# Designing a minibinder for an oyster C1q domain-containing protein

A site that mixes exposed aromatic rings, loop backbone and positively charged side chains poses several chemical problems at once. A binder has to cover the rings, find partners for the polar groups it buries, and accommodate the charges, all from a single fold. Here the site belongs to a C1q domain-containing protein from oysters (Ostreidae), and the binder is a 65-residue minibinder.

Target sequence: MQEKATIFAVLTILITVLHQGLSTPAIGFSASLSRDTHLGDNHAIKYDKVLTNYGYGYNKWSGHFKAPRKGLYMFSCTVMAYSGDNISVAMVKNHHVMMYVYSDYSAYDTGAASVVLAMKRGDRVWIRRNGHGRYLHGVYNIFSGFLISENI

Starting design: MKYEFSTENYRARRNADGDYSVFDADGEQLMNLDLDDDSLDDYPADLAILVRLAKAARDEEEEEQ

Backbone model:
């Protein structure tokens, strides 16, 4: 009985250690604009105020999220043009538009959308100005995403 | 060694996954570099140097294989 209990305890410890070694750290980011920002034609929105960047996939100088691991991810964005302007933006995966988000010229109008995407390691998601340059109403613009599950 | 590069404000170190992780002067990890970024125009100049150095090191390694 003691031999079986010792073997069971060793196997339990080994399974626990292997389980912790297989756990994936959290991956998720949220970034906003620190100030009102002019976007050039078809430029990426470079959200400079990084609130969270677990997994370090969001690059504030490119505006791109590059997936550190393959998996199913959720992405969301909120867009607000400066008062008196409208704006259309695209959520882009690599080079393909996944969806559009729109904010009308009415004061403080806000467009928002969320998408769930399968990502390979190294795939990029970013928000593109869709059209001619526009001003954004800074702090009201947010881009976020997180890993739902690596197992797909 | 070719797996670590530094400038005044940033350090880049290649991790086990083959990505270059970037650290600020205080040692705080910021992000992974994107070595295939189309444009470095909006990067700080010394961070852009690290991207170019890391890309060159990767490209040399691939040519030797």
């Amino acid at each position: 009985m003691q031999e079986k209990a010792t073997i069971f305890a060793v196997l339990t410890i080994l399974i626990t250690v292997l389980h912790q070694g297989l756990s994936t750290p959290a991956i998720g980011f949220s970034a906003s604009l620190s100030r009102d920002t002019h976007l050039g034609d078809n430029h990426a929105i470079k959200y400079d105020k990084v609130l969270t960047n677990y997994g370090y996939g969001y690059n504030k100088w490119s505006g791109h999220f590059k997936a550190p691991r393959k998996g199913l991810y959720m992405f969301s964005c909120t867009v607000m043009a400066y008062s008196g302007d409208n704006i259309s933006v695209a959520m882009v995966k690599n080079h393909h538009v996944m969806m559009y988000v729109y904010s009308d010229y009415s004061a403080y109008d806000t467009g928002a959308a969320s998408v769930v995407l399968a990502m390979k390691r190294g795939d990029r998601v970013w928000i593109r100005r869709n059209g001619h340059g526009r001003y954004l109403h800074g702090v009201y613009n947010i881009f976020s995403g997180f890993l739902i599950s690596e197992n797909i | 060694m070719k797996y670590e590069f530094s400038t005044e404000n940033y350090r880049a170190r290649r991790n086990a996954d083959g990505d270059y992780s970037v650290f600020d002067a205080d040692g705080e990890q910021l992000m992974n570099l994107d070595l295939d970024d189309d444009s470095l125009d909006d990067y700080p100049a010394d961070l852009a140097i690290l991207v170019r150095l890391a890309k060159a090191a990767r490209d040399e390694e691939e040519e030797e294989q």

All structures and binding effects described here are computed, and none has been measured. Substitutions are always in the binder. Each design is built from and compared with the working design, meaning the best one so far.

At the outset, the binder's fourth strand runs past target N53 and Y56. Binder Y10, M31, Y43, P44 and L47 gather around target W61, while acidic binder residues pair with target K46, K66, R121 and R124.

## The aromatic patch and neighbouring loops

The first design combines A16S, M31A and P44D. Binder A16 sits in a loop with no lasting target contact, M31 in the fourth strand rests against target N59 and W61, and loop residue P44 also meets W61. Predicted binding is much weaker, and no reliable bound arrangement emerges. Shortening one neighbour of the tryptophan and charging another may spoil its nonpolar surroundings, although the individual effects cannot be separated.

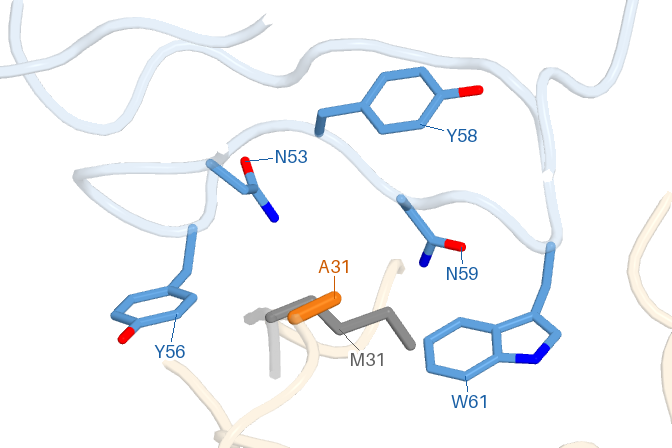
M31A near target N53, Y56, Y58, N59 and W61, with the old side chain in gray, the new one in orange and target residues in blue. Only one of the repeated predictions is pictured each time, with dashes for its possible hydrogen bonds; only those that persist from model to model count as bonds in the text.

Y10F, Q29M and D37N come next. Binder Y10, on the second strand, lies against target W61; in the loops, Q29 lies against target Y56 and D37 grazes target S62 and R124. This design underperforms in silico. All three replacements keep the same partners, so the contacts do not explain the loss.

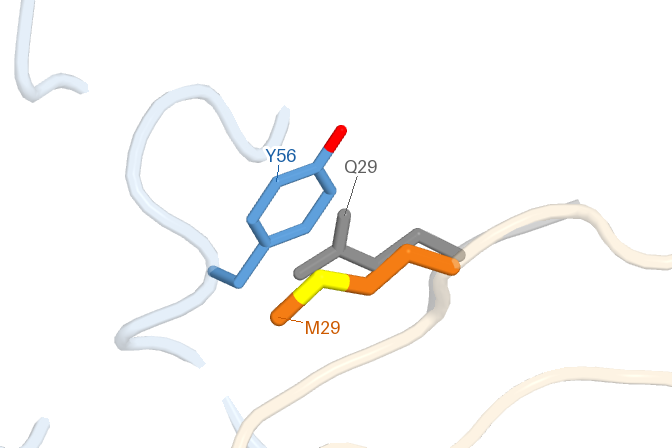
Q29M beside target Y56.

D42Q neutralizes a binder loop residue that leans on target K46 and forms a salt bridge with it. Predicted affinity is essentially unchanged, and the starting design remains the working design. The glutamine lies against target W61 and S62 instead, while binder D36 picks up a salt bridge with target K66. These gains may offset the lost charge pair.

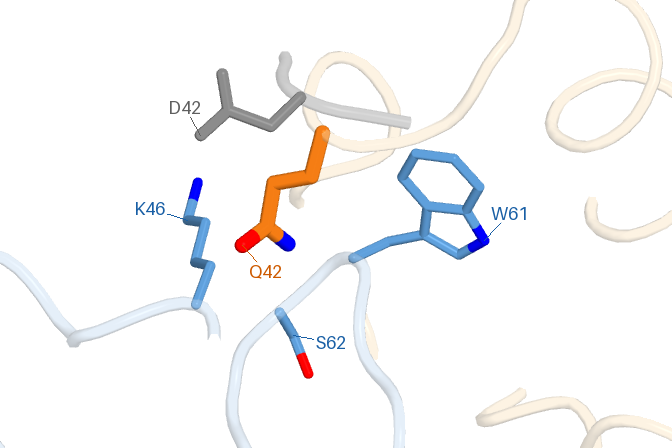
D42Q with target K46, W61 and S62.

M31F, N32H and D36Y are then applied together. Binder M31 contacts target N59 and W61, N32 makes a backbone-to-backbone hydrogen bond with target Y56, and loop residue D36 only brushes target R124. Predicted affinity falls. F31 keeps the methionine's partners, H32 keeps the backbone bond and adds packing on Y56, and Y36 finds no stable contact. Binder D17 takes over the salt bridge to target R121 as D19 switches to target K66. The larger rings may shift the binder's seating, but no single one can be blamed.

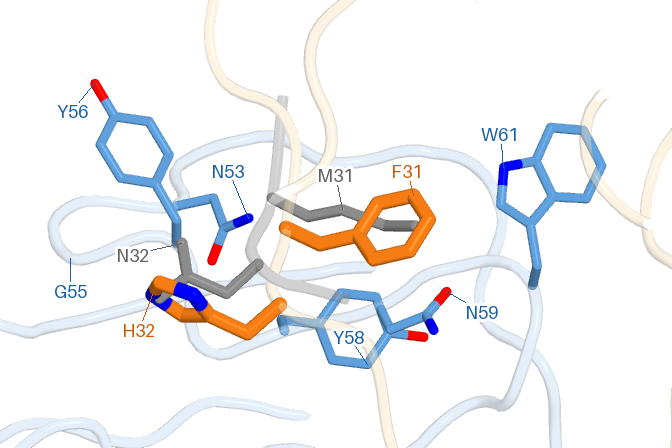
M31F and N32H among target N53, G55, Y56, Y58, N59 and W61.

## The helix and sheet around target W61

L47A shortens a residue in the binder's helix that rests on target W61. The design outperforms the start by a wide margin in silico and becomes the working design. Alanine still reaches W61, and contacts appear elsewhere: binder M31 with target K60, N32 packing on target Y56, and a salt bridge from D36 to target K66. Leucine probably takes up too much room, so that a methyl group lets the surfaces settle closer.

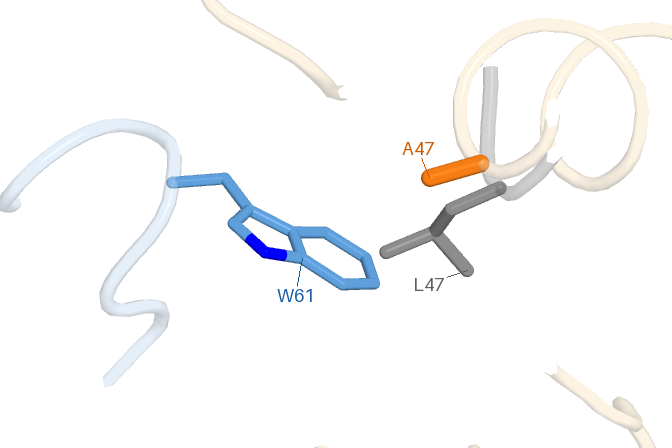
L47A next to target W61.

Y10A removes the binder ring that touches target W61 from the second strand. Predicted binding is weaker. A10 no longer holds a target contact, and although binder V22 and L33 now meet W61, binder Y43 loses its hydrogen bond to target N59. Trimming is evidently not useful everywhere around the tryptophan: this ring seems to supply cover that its neighbours cannot fully replace.

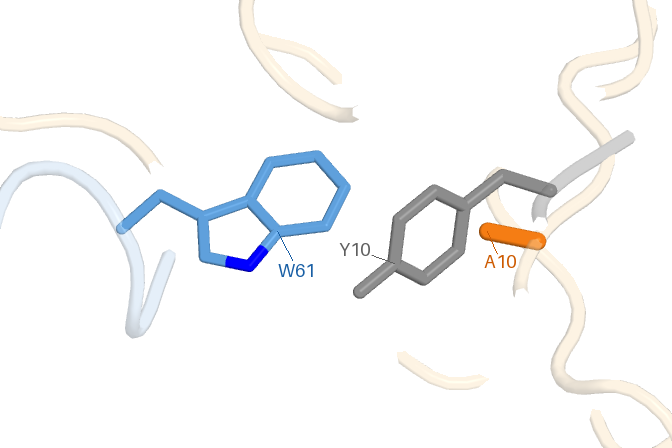
Y10A and target W61.

The next design carries N32I, D36E and A47I. Binder N32 packs on target Y56 and bonds to its backbone, D36 forms a salt bridge with target K66 and a backbone hydrogen bond to target R124, and A47 touches target W61. Predicted affinity falls sharply. I32 retains only the backbone bond, E36 scarcely reaches R124, and binder M31 loses target K60. I47 still contacts W61. Renewed crowding there would fit the L47A result, but the other substitutions may matter as much.

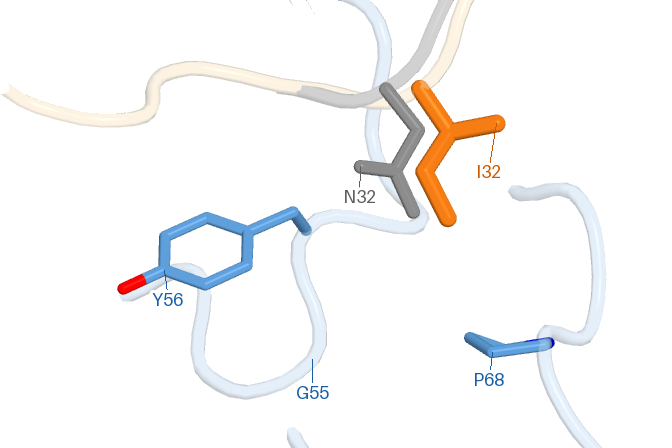
N32I near target G55, Y56 and P68.

## The loops facing target K46 and S62

D37Y puts a ring on a binder loop position that only skims target S62 and R124. The design performs about as well as the working design in silico and is not kept. Tyrosine lies against target S62 and H64, while binder D17 loses its backbone hydrogen bond to target R121. Extra contact at this edge apparently brings no net benefit.

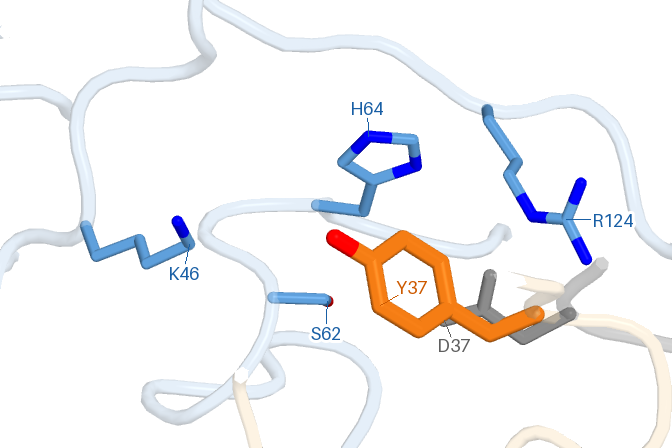
D37Y with target K46, S62, H64 and R124.

D42S returns to the binder aspartate that packs and pairs with target K46. Predicted binding is stronger, and the substitution joins L47A in the working design. Serine stays against K46 and hydrogen-bonds to the backbone of target W61, although binder D36 loses its salt bridge to target K66. An exposed charge pair competes with water and can be worth little. A short hydroxyl side chain may suit this spot better than either aspartate or the longer glutamine.

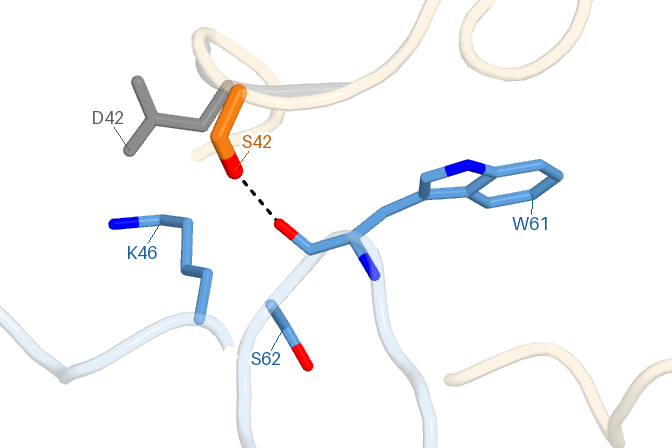
D42S beside target K46, W61 and S62.

D17E, Y43W and P44Y all lie in binder loops. D17 makes a backbone hydrogen bond to target R121, Y43 hydrogen-bonds to target N59 and lies against target W61 and S62, and P44 touches W61. The combination underperforms badly in silico, and the model cannot place the binder with confidence. Overfilling the space beside W61, removing the tyrosine hydroxyl and losing proline's rigidity are all plausible causes, and D17E cannot be excluded.

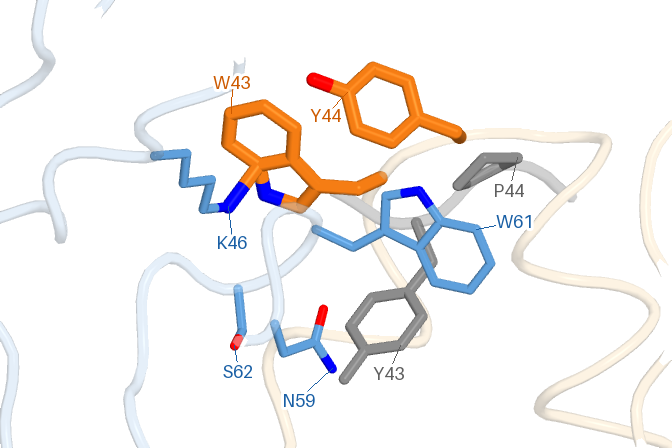
Y43W and P44Y near target K46, N59, W61 and S62.

## The central strands and their surroundings

V22G, S39D and E60R are introduced together. Binder V22, on the third strand, touches target W61, whereas S39 in a loop and E60 in the helix have no persistent target contact. Predicted affinity rises, and all three enter the working design. None of the new residues holds a contact itself. Binder N32, however, gains hydrogen bonds to the backbone of target G55 and Y56, and L33 comes against W61. The binder gives up D17's backbone bond to target R121, M31's contact with target K60 and S42's packing on target K46. Removing valine may let the interface resettle, but the charge changes could also contribute.

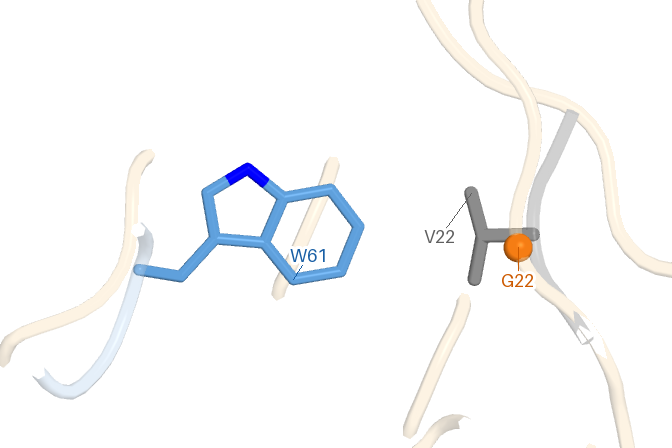
V22G and target W61.

L33P alters the binder loop residue just after the fourth strand, which now rests on target W61. Predicted binding is far weaker, with no dependable model of the complex. Proline removes the leucine's reach and restricts the backbone, which may distort the stretch between binder N32 and D34.

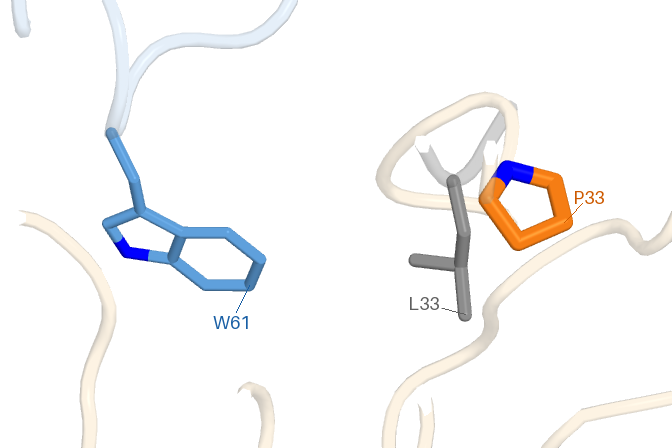
L33P beside target W61.

D34L replaces the binder loop aspartate that packs on target K66 and forms salt bridges with it and target R124. Predicted affinity drops steeply. Leucine touches both residues and target N59, but cannot balance their charge. Hydrogen bonds also disappear from binder N32 to target G55, S42 to target K46, and Y43 to target N59. Unlike the aspartate at binder position 42, this one appears to anchor the interface.

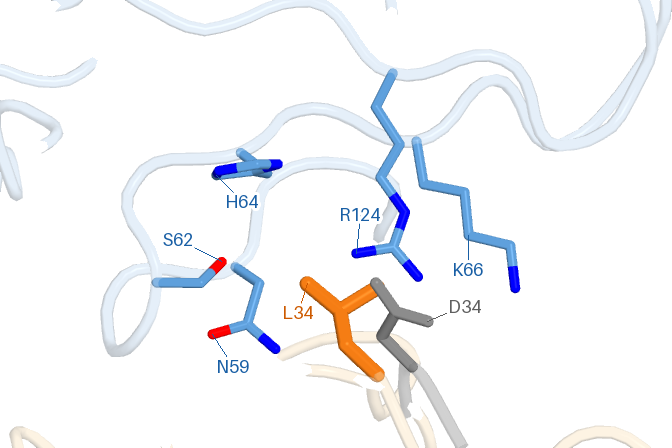
D34L among target N59, S62, H64, K66 and R124.

N32P changes the fourth-strand binder residue that hydrogen-bonds to the backbone of target G55 and Y56 and packs on Y56. The design strongly underperforms in silico. Proline makes only glancing contact with Y56. Binder D19 loses its salt bridge to target R121 and D34 its packing on target K66, although Y10 gains a hydrogen bond to target W61. Proline has neither a backbone NH nor a side-chain amide, which probably explains the lost pairing.

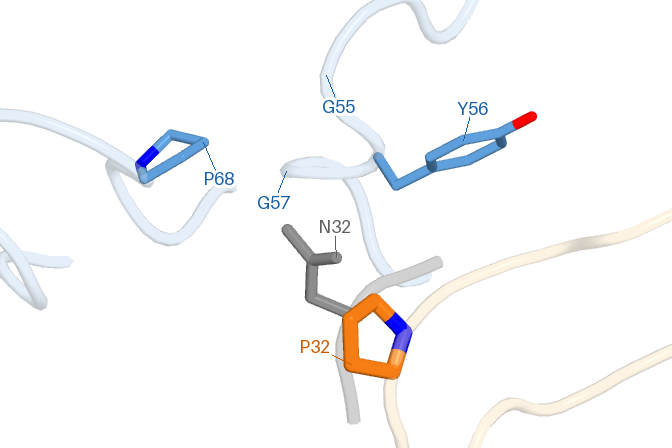
N32P near target G55, Y56, G57 and P68.

L30V shortens a fourth-strand binder residue whose backbone hydrogen-bonds to target N53. Predicted binding weakens greatly. That bond survives, but binder N32 loses its packing on target Y56 and its side-chain bonds to the G55 and Y56 backbone. The effect looks indirect: leucine may hold the strand in a position that the shorter, branched valine does not support.

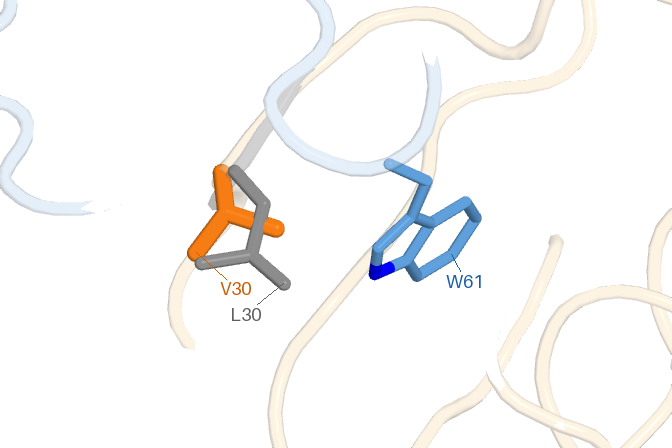
L30V shown with target W61.

M31A, now on its own, trims the binder methionine that spans target N59 and W61. Predicted affinity falls a long way. Alanine keeps N59 but no longer reaches W61, and binder Y43 loses its hydrogen bond to N59. The long, flexible side chain seems necessary to fill this space, and its loss may also have contributed to the first design's result.

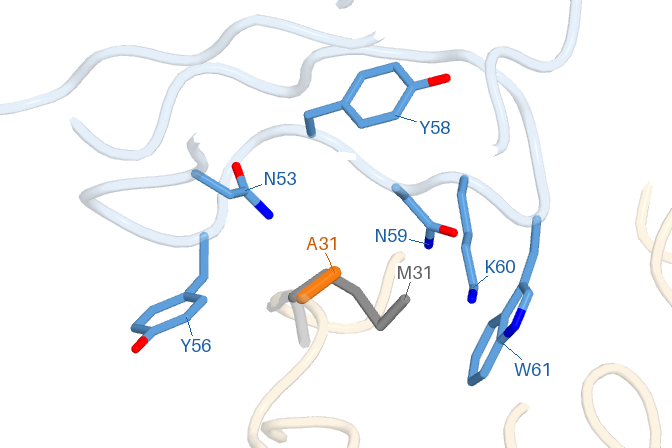
M31A among target N53, Y56, Y58, N59, K60 and W61.

## The whole interface

The best design carries V22G, S39D, D42S, L47A and E60R. It far outperforms the start in silico, and its interface is predicted with confidence.

Final design: MKYEFSTENYRARRNADGDYSGFDADGEQLMNLDLDDDDLDSYPADAAILVRLAKAARDREEEEQ

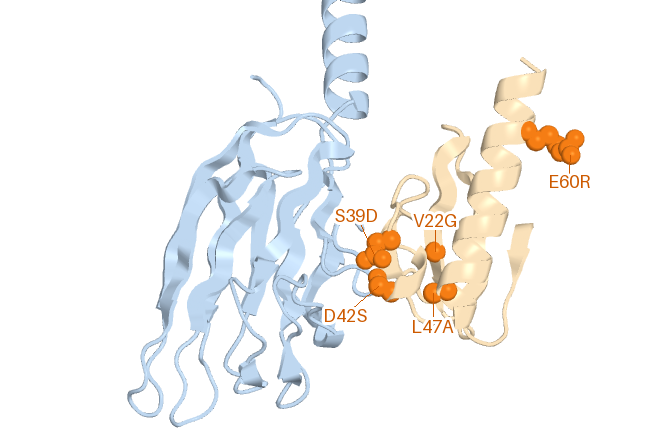
The final complex, with the target in pale blue, the binder in pale orange and side chains that differ from the start as orange spheres.

The predictions favor a close, uncrowded enclosure of target W61, formed by binder Y10, M31, L33, Y43, P44, A47 and V51. Position 10 benefits from a ring and position 31 from a long nonpolar side chain, while position 47 does much better with alanine than leucine. Glycine at binder position 22 is supported only as part of a combination.

Along the fourth strand, the predictions favor leucine at binder position 30, whose backbone bonds to target N53, and asparagine at 32, facing the backbone of target G55 and Y56. They also favor an acid at binder position 34 for target K66 and R124, and a small polar residue at 42, where serine ends up hydrogen-bonded to target K46. Binder D17 and D19 pair with target R121, though neither is tested alone.

The predictions argue against proline at binder position 32 or 33, shortening L30 or M31, replacing D34 with a nonpolar residue, and crowding target W61 from the helix.